# A nanobody against an actinomycete Nudix hydrolase domain

The target is a Nudix hydrolase domain-containing protein from Actinomycetes. Its site combines helices bearing glutamates, strands bearing aromatic side chains, and loops of mixed charge.

Target sequence: MVSPHDRYPLLFAPQRWEWAGVDARFSVRPPEDRLVTNVHVVGFAGDEVVLCRDGRDVWFLPGGTREPGETVSECAARELHEEAGAVLRGPLYVIGAHHAVSDRPAPYRPHQPHPEMAWLWCYAEVSVERPPANPDDGETVLEVRAHPLDEARRLLLTDAPWYPELVSLAAAQRATNTAPPL

Starting nanobody: QVQLQESGGGLVQAGGSLRLSCAASGRTFSLELMGWYRQAPGKEREFVATIFIGGNTNYADSVKGRFTISRDNAKNTVYLQMNSLKPEDTAVYYCAAATRRSLRRPGSPRIFDYWGQGTQVTVSS

Predicted structure:
């Protein structure tokens, strides 16, 4: 049996996020809820993947920072609405997470877990129903579109070489119904 | 649009000091993270230091104890105080900034939305 690590070597490769003083590694193991600081979604609209495009002409997957008091499900739903104008059409399934360890003495925000944190990746069935809400906290999402899997992988490659592997893993888990529900 | 303008570079003898400044202008989103990177000829751009809006800092090991990053949020300006300079610190120094929305994409090499044009620092022996 080929392990996910062997099939998706760029995704599972250790990373250093020097801008945050953090070492990160992807795992399919669901993180403890209290560690989840960020939630991201591979949204499937039928057999296509929902992507967002910003003013830098970069395509990305919707997601973001969990707010204080927010559940993971609430964060996922809010980010889908804000960035993609999308709604969930079923449960969230855990693809995995970047498990991160900070070498800093304190978290960069007081409420965040430290020194361990997790950036969670989920997939879900979604419907794009309206324009993105575009709150005033950054660059505007200019376009939202569902793409066939191969095109989504191609568009995401310009951001990081492991993003196509993440999307492929999500699609494989969905096809075999092997990802745990949130 | 946010524009970043560096100043304070120049020529200095080894053991000397310089202070770099970078002022952000344009649209006024919160610049959650500001920082400095540097690039020597023939080398890849490398991390120097970052500072979050709340004051938390990170430094490359090669500059710890010699460089201090700080920011003035009222002026949207980040500073790099460089002490005990060495010839290997010779590089173009780039200011970088990220919004709160950009920090929503962890693990991306494009975490920083905005970059300055760079300022040359030359440390002679």

Every structure and binding outcome here comes from prediction, not measurement. Numbering is sequential along each chain and follows no antibody scheme. Each variant is made from the baseline, the best design so far.

## CDR3 and the acidic cluster

With p.Leu103Pro/p.Pro109Phe, computed binding goes up, and the pair enters the baseline. In CDR3, Pro103 keeps the leucine's contact with target Trp19 and adds target Trp119. Phe109 gives up the proline's contact with target Ala160 and finds no steady partner. The extra aromatic packing may explain the gain, although neither mutation is tested alone.

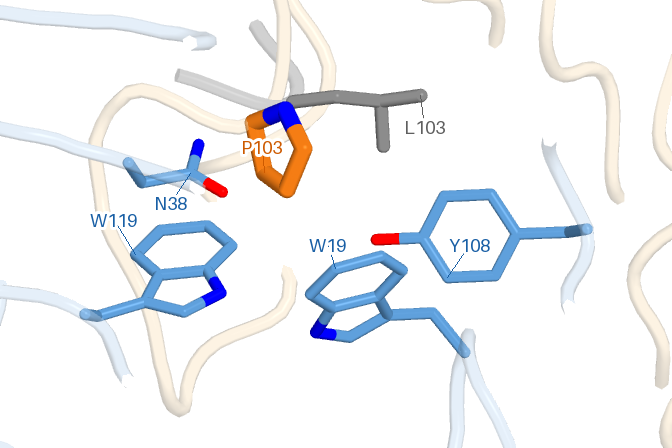
The p.Leu103Pro site, with the old side chain gray, the new one orange, and target residues including Trp19 and Trp119 blue. Dashes in these pictures mark polar contacts in a single prediction; the text follows the consensus of the predictions, so the two can differ.

The variant p.Arg101Glu/p.Asp113Gln underperforms in silico. Binder Arg101 forms salt bridges with target Glu79, Glu82 and Glu83, whereas Glu101 puts a negative charge beside the first two. Further along CDR3, Gln113 only grazes target Arg56 and Glu139, losing a backbone hydrogen bond to the former. The charge reversal is the likelier cause.

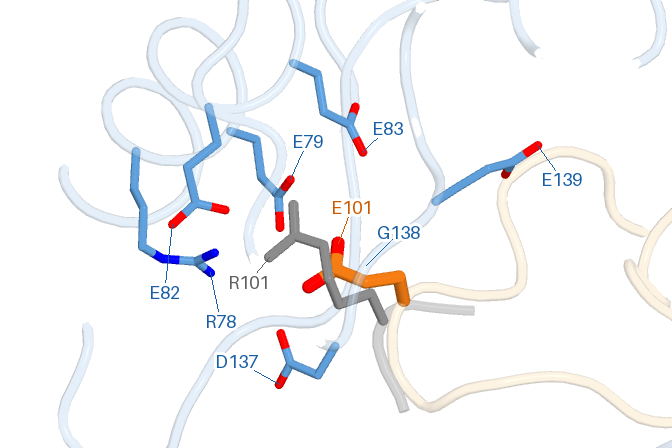
The p.Arg101Glu mutation beside target Glu79, Glu82 and Glu83.

On its own, p.Arg101Tyr lowers computed binding. The tyrosine lies against target Trp19, and the salt bridges to the glutamate cluster disappear. An aromatic contact apparently cannot replace that charge pairing.

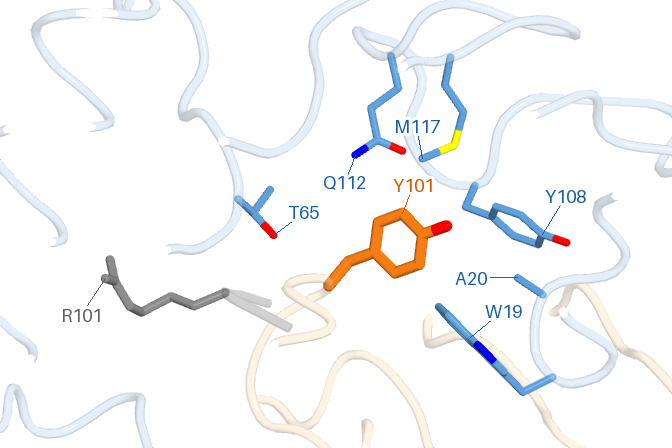
The p.Arg101Tyr mutation near target Trp19, Thr65 and Tyr108, with the old binder laid onto the new pose.

## The flanks of the interface

Computed binding goes down with p.Ser30Ala/p.Arg110Tyr. In CDR1, either residue at position 30 merely brushes target Asp137. In CDR3, Tyr110 rests against target Val58 and Asp159 but lacks the arginine's salt bridge to Asp159 and hydrogen bond to the target Thr158 backbone. Those polar losses may outweigh the packing.

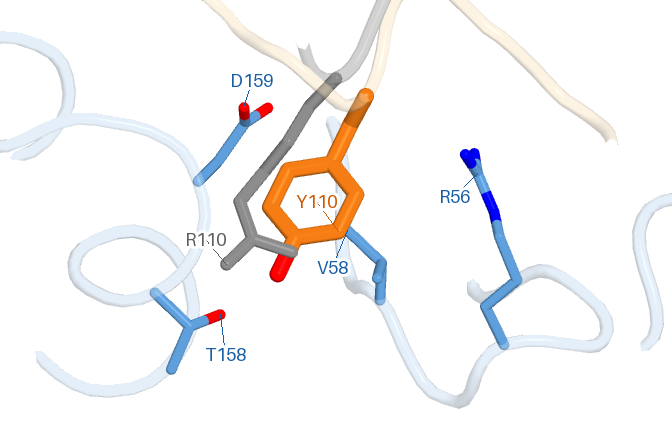
The p.Arg110Tyr mutation among target Val58, Thr158 and Asp159.

The combination p.Thr57Asp/p.Ser102His/p.Arg110His/p.Asp113Pro outperforms the baseline in silico and is carried forward. In CDR2, Asp57 keeps a backbone hydrogen bond to target Arg104 and adds a salt bridge. Binder His102 trades a backbone hydrogen bond to target Arg109 for packing against target Glu139.

Unlike tyrosine, binder His110 preserves the bond to target Thr158, while removing the arginine's charge from beside target Arg56. Binder Pro113 similarly removes an acid from beside target Glu139. Better charge matching is a plausible theme, but no single mutation can take the credit.

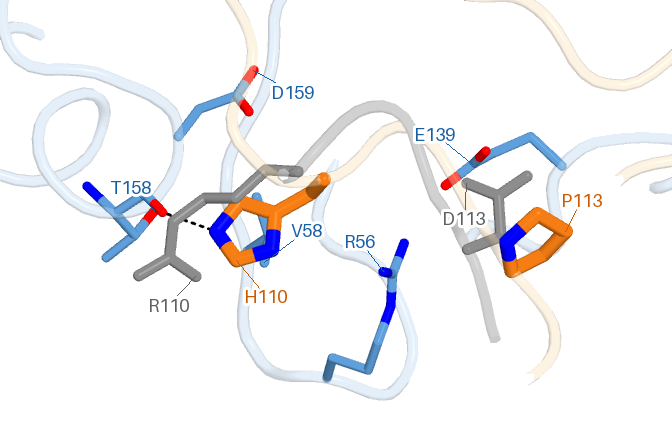
The p.Arg110His/p.Asp113Pro mutations with target Arg56, Glu139, Thr158 and Asp159.

## The CDR3 tip and the aromatic surface

With p.Arg104Tyr/p.Arg105Trp/p.Ser108Ile/p.Tyr114Leu, computed binding falls sharply. The pose shifts: binder position 104 leaves target Trp19 and Trp119 for Phe60 and Glu139. Binder Trp105 takes over those tryptophans, giving up the arginine's salt bridges to target Glu139 and Asp159. Binder Ile108 loses the serine's hydrogen bond to that aspartate, and Leu114 has no stable partner where tyrosine had a marginal one. The bulky new rings may force the loop into a poorer fit.

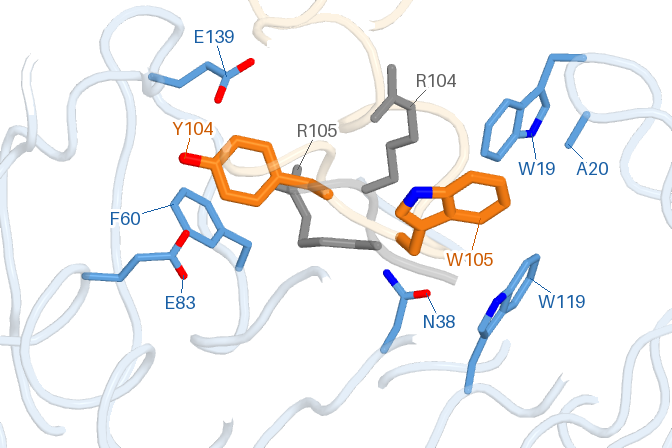
The p.Arg104Tyr/p.Arg105Trp mutations amid target Trp19, Phe60, Trp119 and Glu139.

The single mutation p.Arg105Met raises computed binding and joins the baseline. Methionine gives up target Phe60 and the salt bridges to settle against target Tyr163. The pose shifts, bringing hydrogen bonds from binder Gln1 to target Thr140 and from binder Ser30 to the target Asp137 backbone. A flexible, nonpolar side chain seems to suit this aromatic patch, though the repositioning may contribute too.

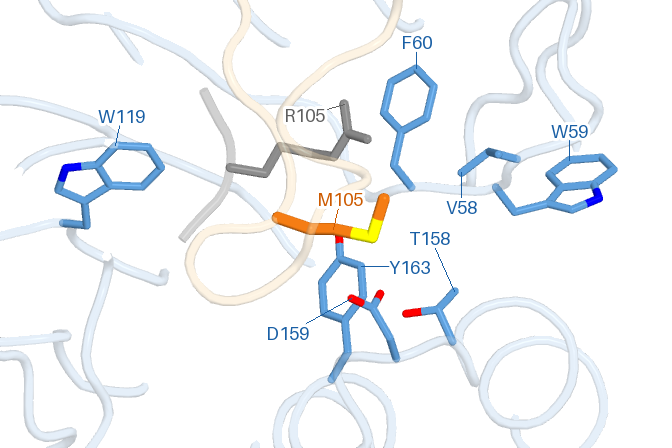
The p.Arg105Met mutation near target Phe60, Asp159 and Tyr163.

## CDR1, CDR2 and their target loops

The pair p.Arg27His/p.Arg101Phe underperforms in silico. In CDR1, His27 loses the arginine's hold on target Asp136. Binder Phe101 forfeits salt bridges to target Glu82 and Asp137, along with a backbone hydrogen bond to target Thr65. This fits a need for positive charge at 101, although the CDR1 loss may add to the cost.

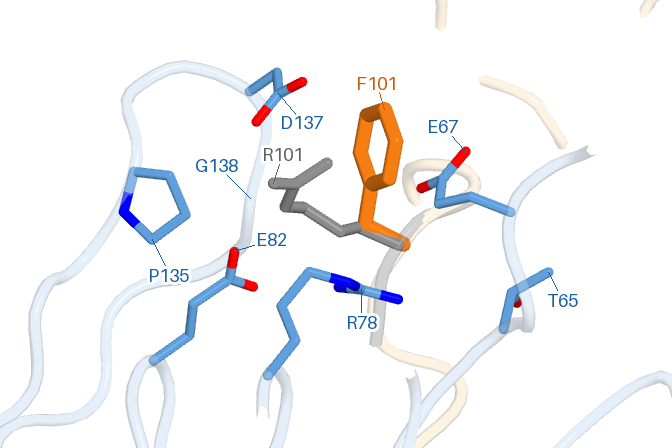
The p.Arg101Phe mutation with target Thr65, Glu82 and Asp137.

For p.Phe29Ile/p.Thr50Leu/p.Asp57Ser/p.Pro103Val, computed binding drops steeply. Binder Ile29 retains target Asp137 but loses Asp136. In CDR2, Leu50 lacks the threonine's hydrogen bond to the target Trp19 backbone, and Ser57 loses both salt bridge and hydrogen bond to target Arg104. Binder Val103 meets target Trp19 instead of Trp119. The damage may well be cumulative.

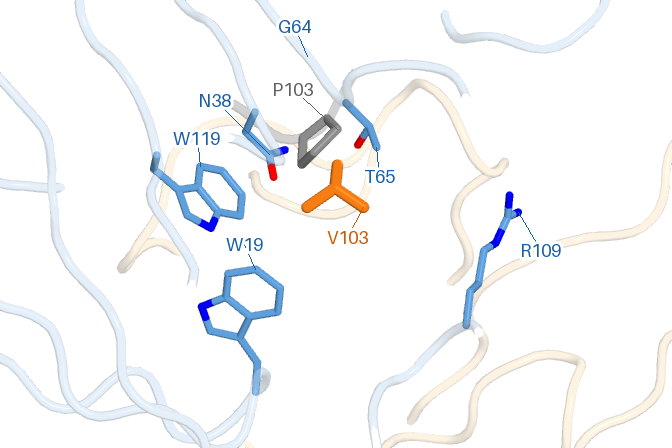
The p.Pro103Val mutation near target Trp19 and Trp119.

Alone, p.Phe29Val leaves computed binding essentially unchanged, so the baseline stands. The smaller valine only skims target Asp136 and Asp137, while binder Met105 gains contact with target Phe60. The phenylalanine's packing appears dispensable, or readily offset.

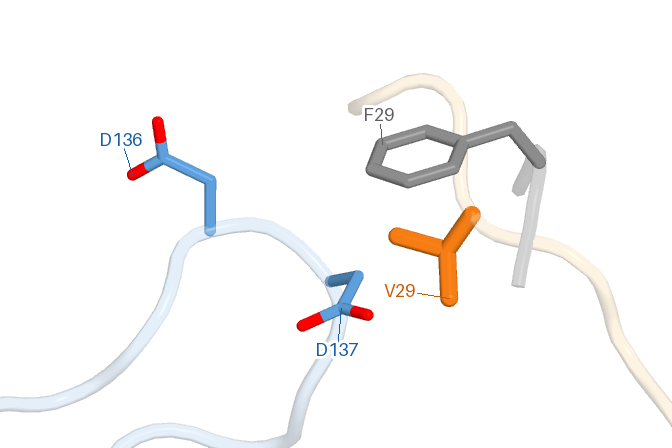
The p.Phe29Val mutation beside target Asp136 and Asp137.

Next door, p.Ser30Tyr performs about level with the baseline in silico and is not kept. Tyrosine exchanges the serine's hydrogen bond for packing across target Asp136 and Asp137, which binder Phe29 stops contacting. One ring seems simply to stand in for the other.

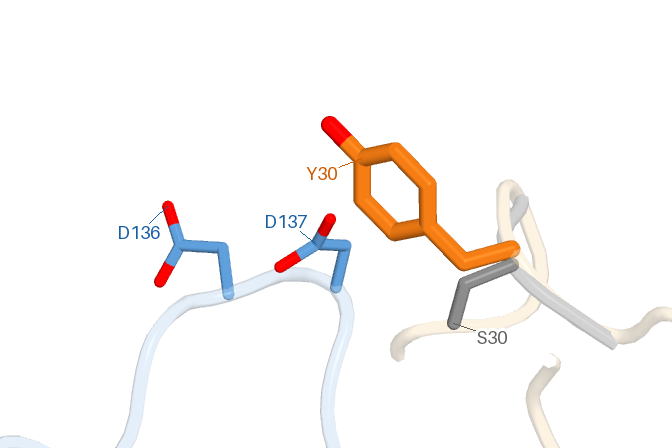
The p.Ser30Tyr mutation beside target Asp136 and Asp137.

Computed binding declines with p.Arg27Lys/p.Glu32Tyr/p.Thr50Ser/p.Ser108Asn. Binder Lys27 scarcely reaches target Asp136, and Tyr32 swaps a salt bridge with target Arg109 for a hydrogen bond to the target Tyr108 backbone. Binder Ser50 preserves the threonine's contacts, while Asn108 leaves target Asp159 for the backbone of target Arg16 and Glu18. The new hydrogen bonds apparently do not repay the losses.

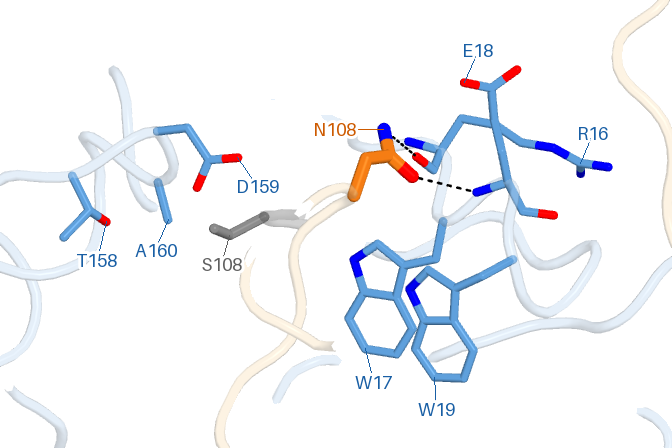
The p.Ser108Asn mutation with target Arg16, Glu18 and Asp159.

## The middle of CDR3

The variant p.Pro103Leu/p.Met105Arg/p.Ile111Val/p.Pro113Asp underperforms by a wide margin in silico. It restores three starting residues. Leu103 contacts target Trp19 rather than Trp119, Arg105 pairs with target Asp54 but sits near the positive target Arg56, and Asp113 again faces target Glu139. Binder Val111 keeps the isoleucine's contact with target Trp19. Renewed repulsion and the loss of loop-stiffening prolines could both matter.

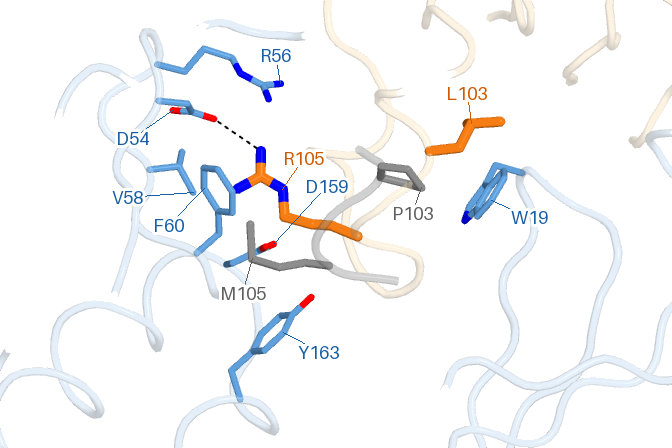
The p.Pro103Leu/p.Met105Arg mutations among target Trp19, Asp54, Arg56 and Tyr163.

With p.Arg104Gly, computed binding goes down. Binder Arg104 forms a salt bridge with target Asp54 and leans on target Phe60, whereas glycine offers only a backbone hydrogen bond to target His40. The missing side chain probably accounts for the decline, perhaps together with a looser loop.

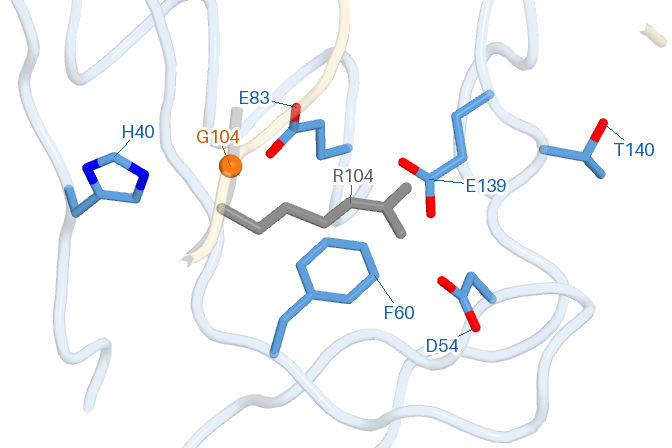
The p.Arg104Gly mutation near target His40, Asp54 and Phe60.

The set p.Arg27Ser/p.Leu33His/p.Arg104Leu/p.Pro106Ile sends computed binding far down. In a shifted pose, binder Ser27 loses target Asp136. Binder His33 leaves target Trp19, and Leu104 leaves target Asp54 and Phe60, both turning to target Tyr108. Binder Pro106 nestles among target Trp17, Trp119, Trp121 and Trp162, but isoleucine keeps only Trp121 and adds Tyr163. That pocket may prefer the compact ring, though the mutations' effects cannot be separated.

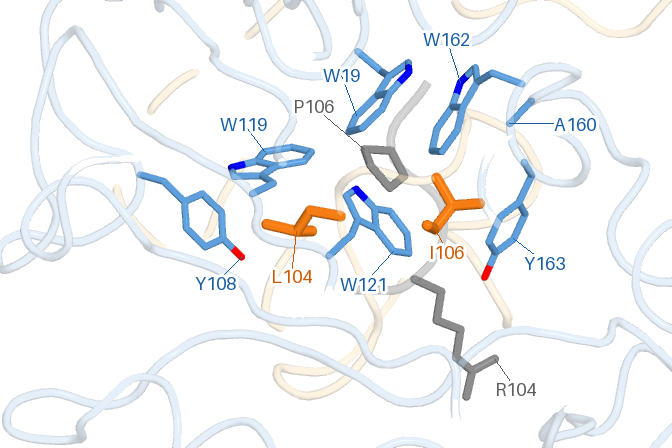
The p.Arg104Leu/p.Pro106Ile mutations with target Tyr108, Trp119, Trp121, Trp162 and Tyr163.

## The whole interface

The best design carries p.Thr57Asp/p.Ser102His/p.Leu103Pro/p.Arg105Met/p.Pro109Phe/p.Arg110His/p.Asp113Pro. It far outperforms the starting nanobody in silico, and its interface is predicted with confidence.

Final sequence: QVQLQESGGGLVQAGGSLRLSCAASGRTFSLELMGWYRQAPGKEREFVATIFIGGNDNYADSVKGRFTISRDNAKNTVYLQMNSLKPEDTAVYYCAAATRRHPRMPGSFHIFPYWGQGTQVTVSS

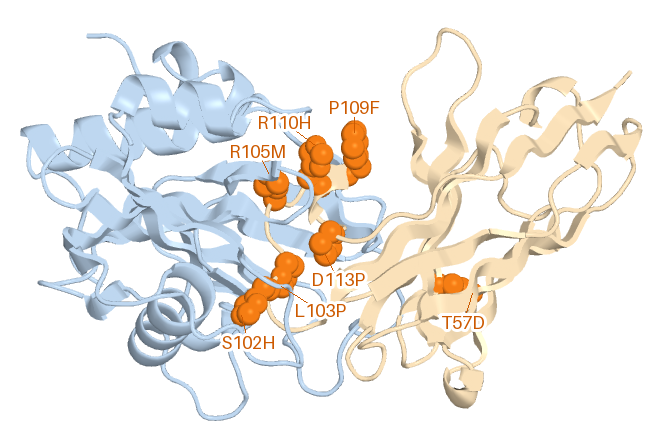
The final complex, with the target pale blue, the binder pale orange, and side chains that differ from the start as orange spheres.

The predictions favor a CDR3 that brings positive charge to the target's acids and nonpolar side chains to its aromatic surface. Single mutations give the clearest support, for binder Arg101 at target Glu82 and Asp137, binder Arg104 at target Asp54, and binder Met105 at target Tyr163.

Combined mutations suggest, less firmly, prolines at binder positions 103 and 106 against the tryptophans, histidines at 102 and 110, and proline at 113. They also point to acids at binder positions 32 and 57 facing target arginines, a small hydroxyl side chain at 50, and arginine at 27. Binder positions 29 and 30 tolerate the single changes tried.

The predictions argue against acidic or aromatic residues at binder position 101, removing the side chain at 104, loading 104 and 105 with large rings together, and placing like charges beside target Arg56 or Glu139.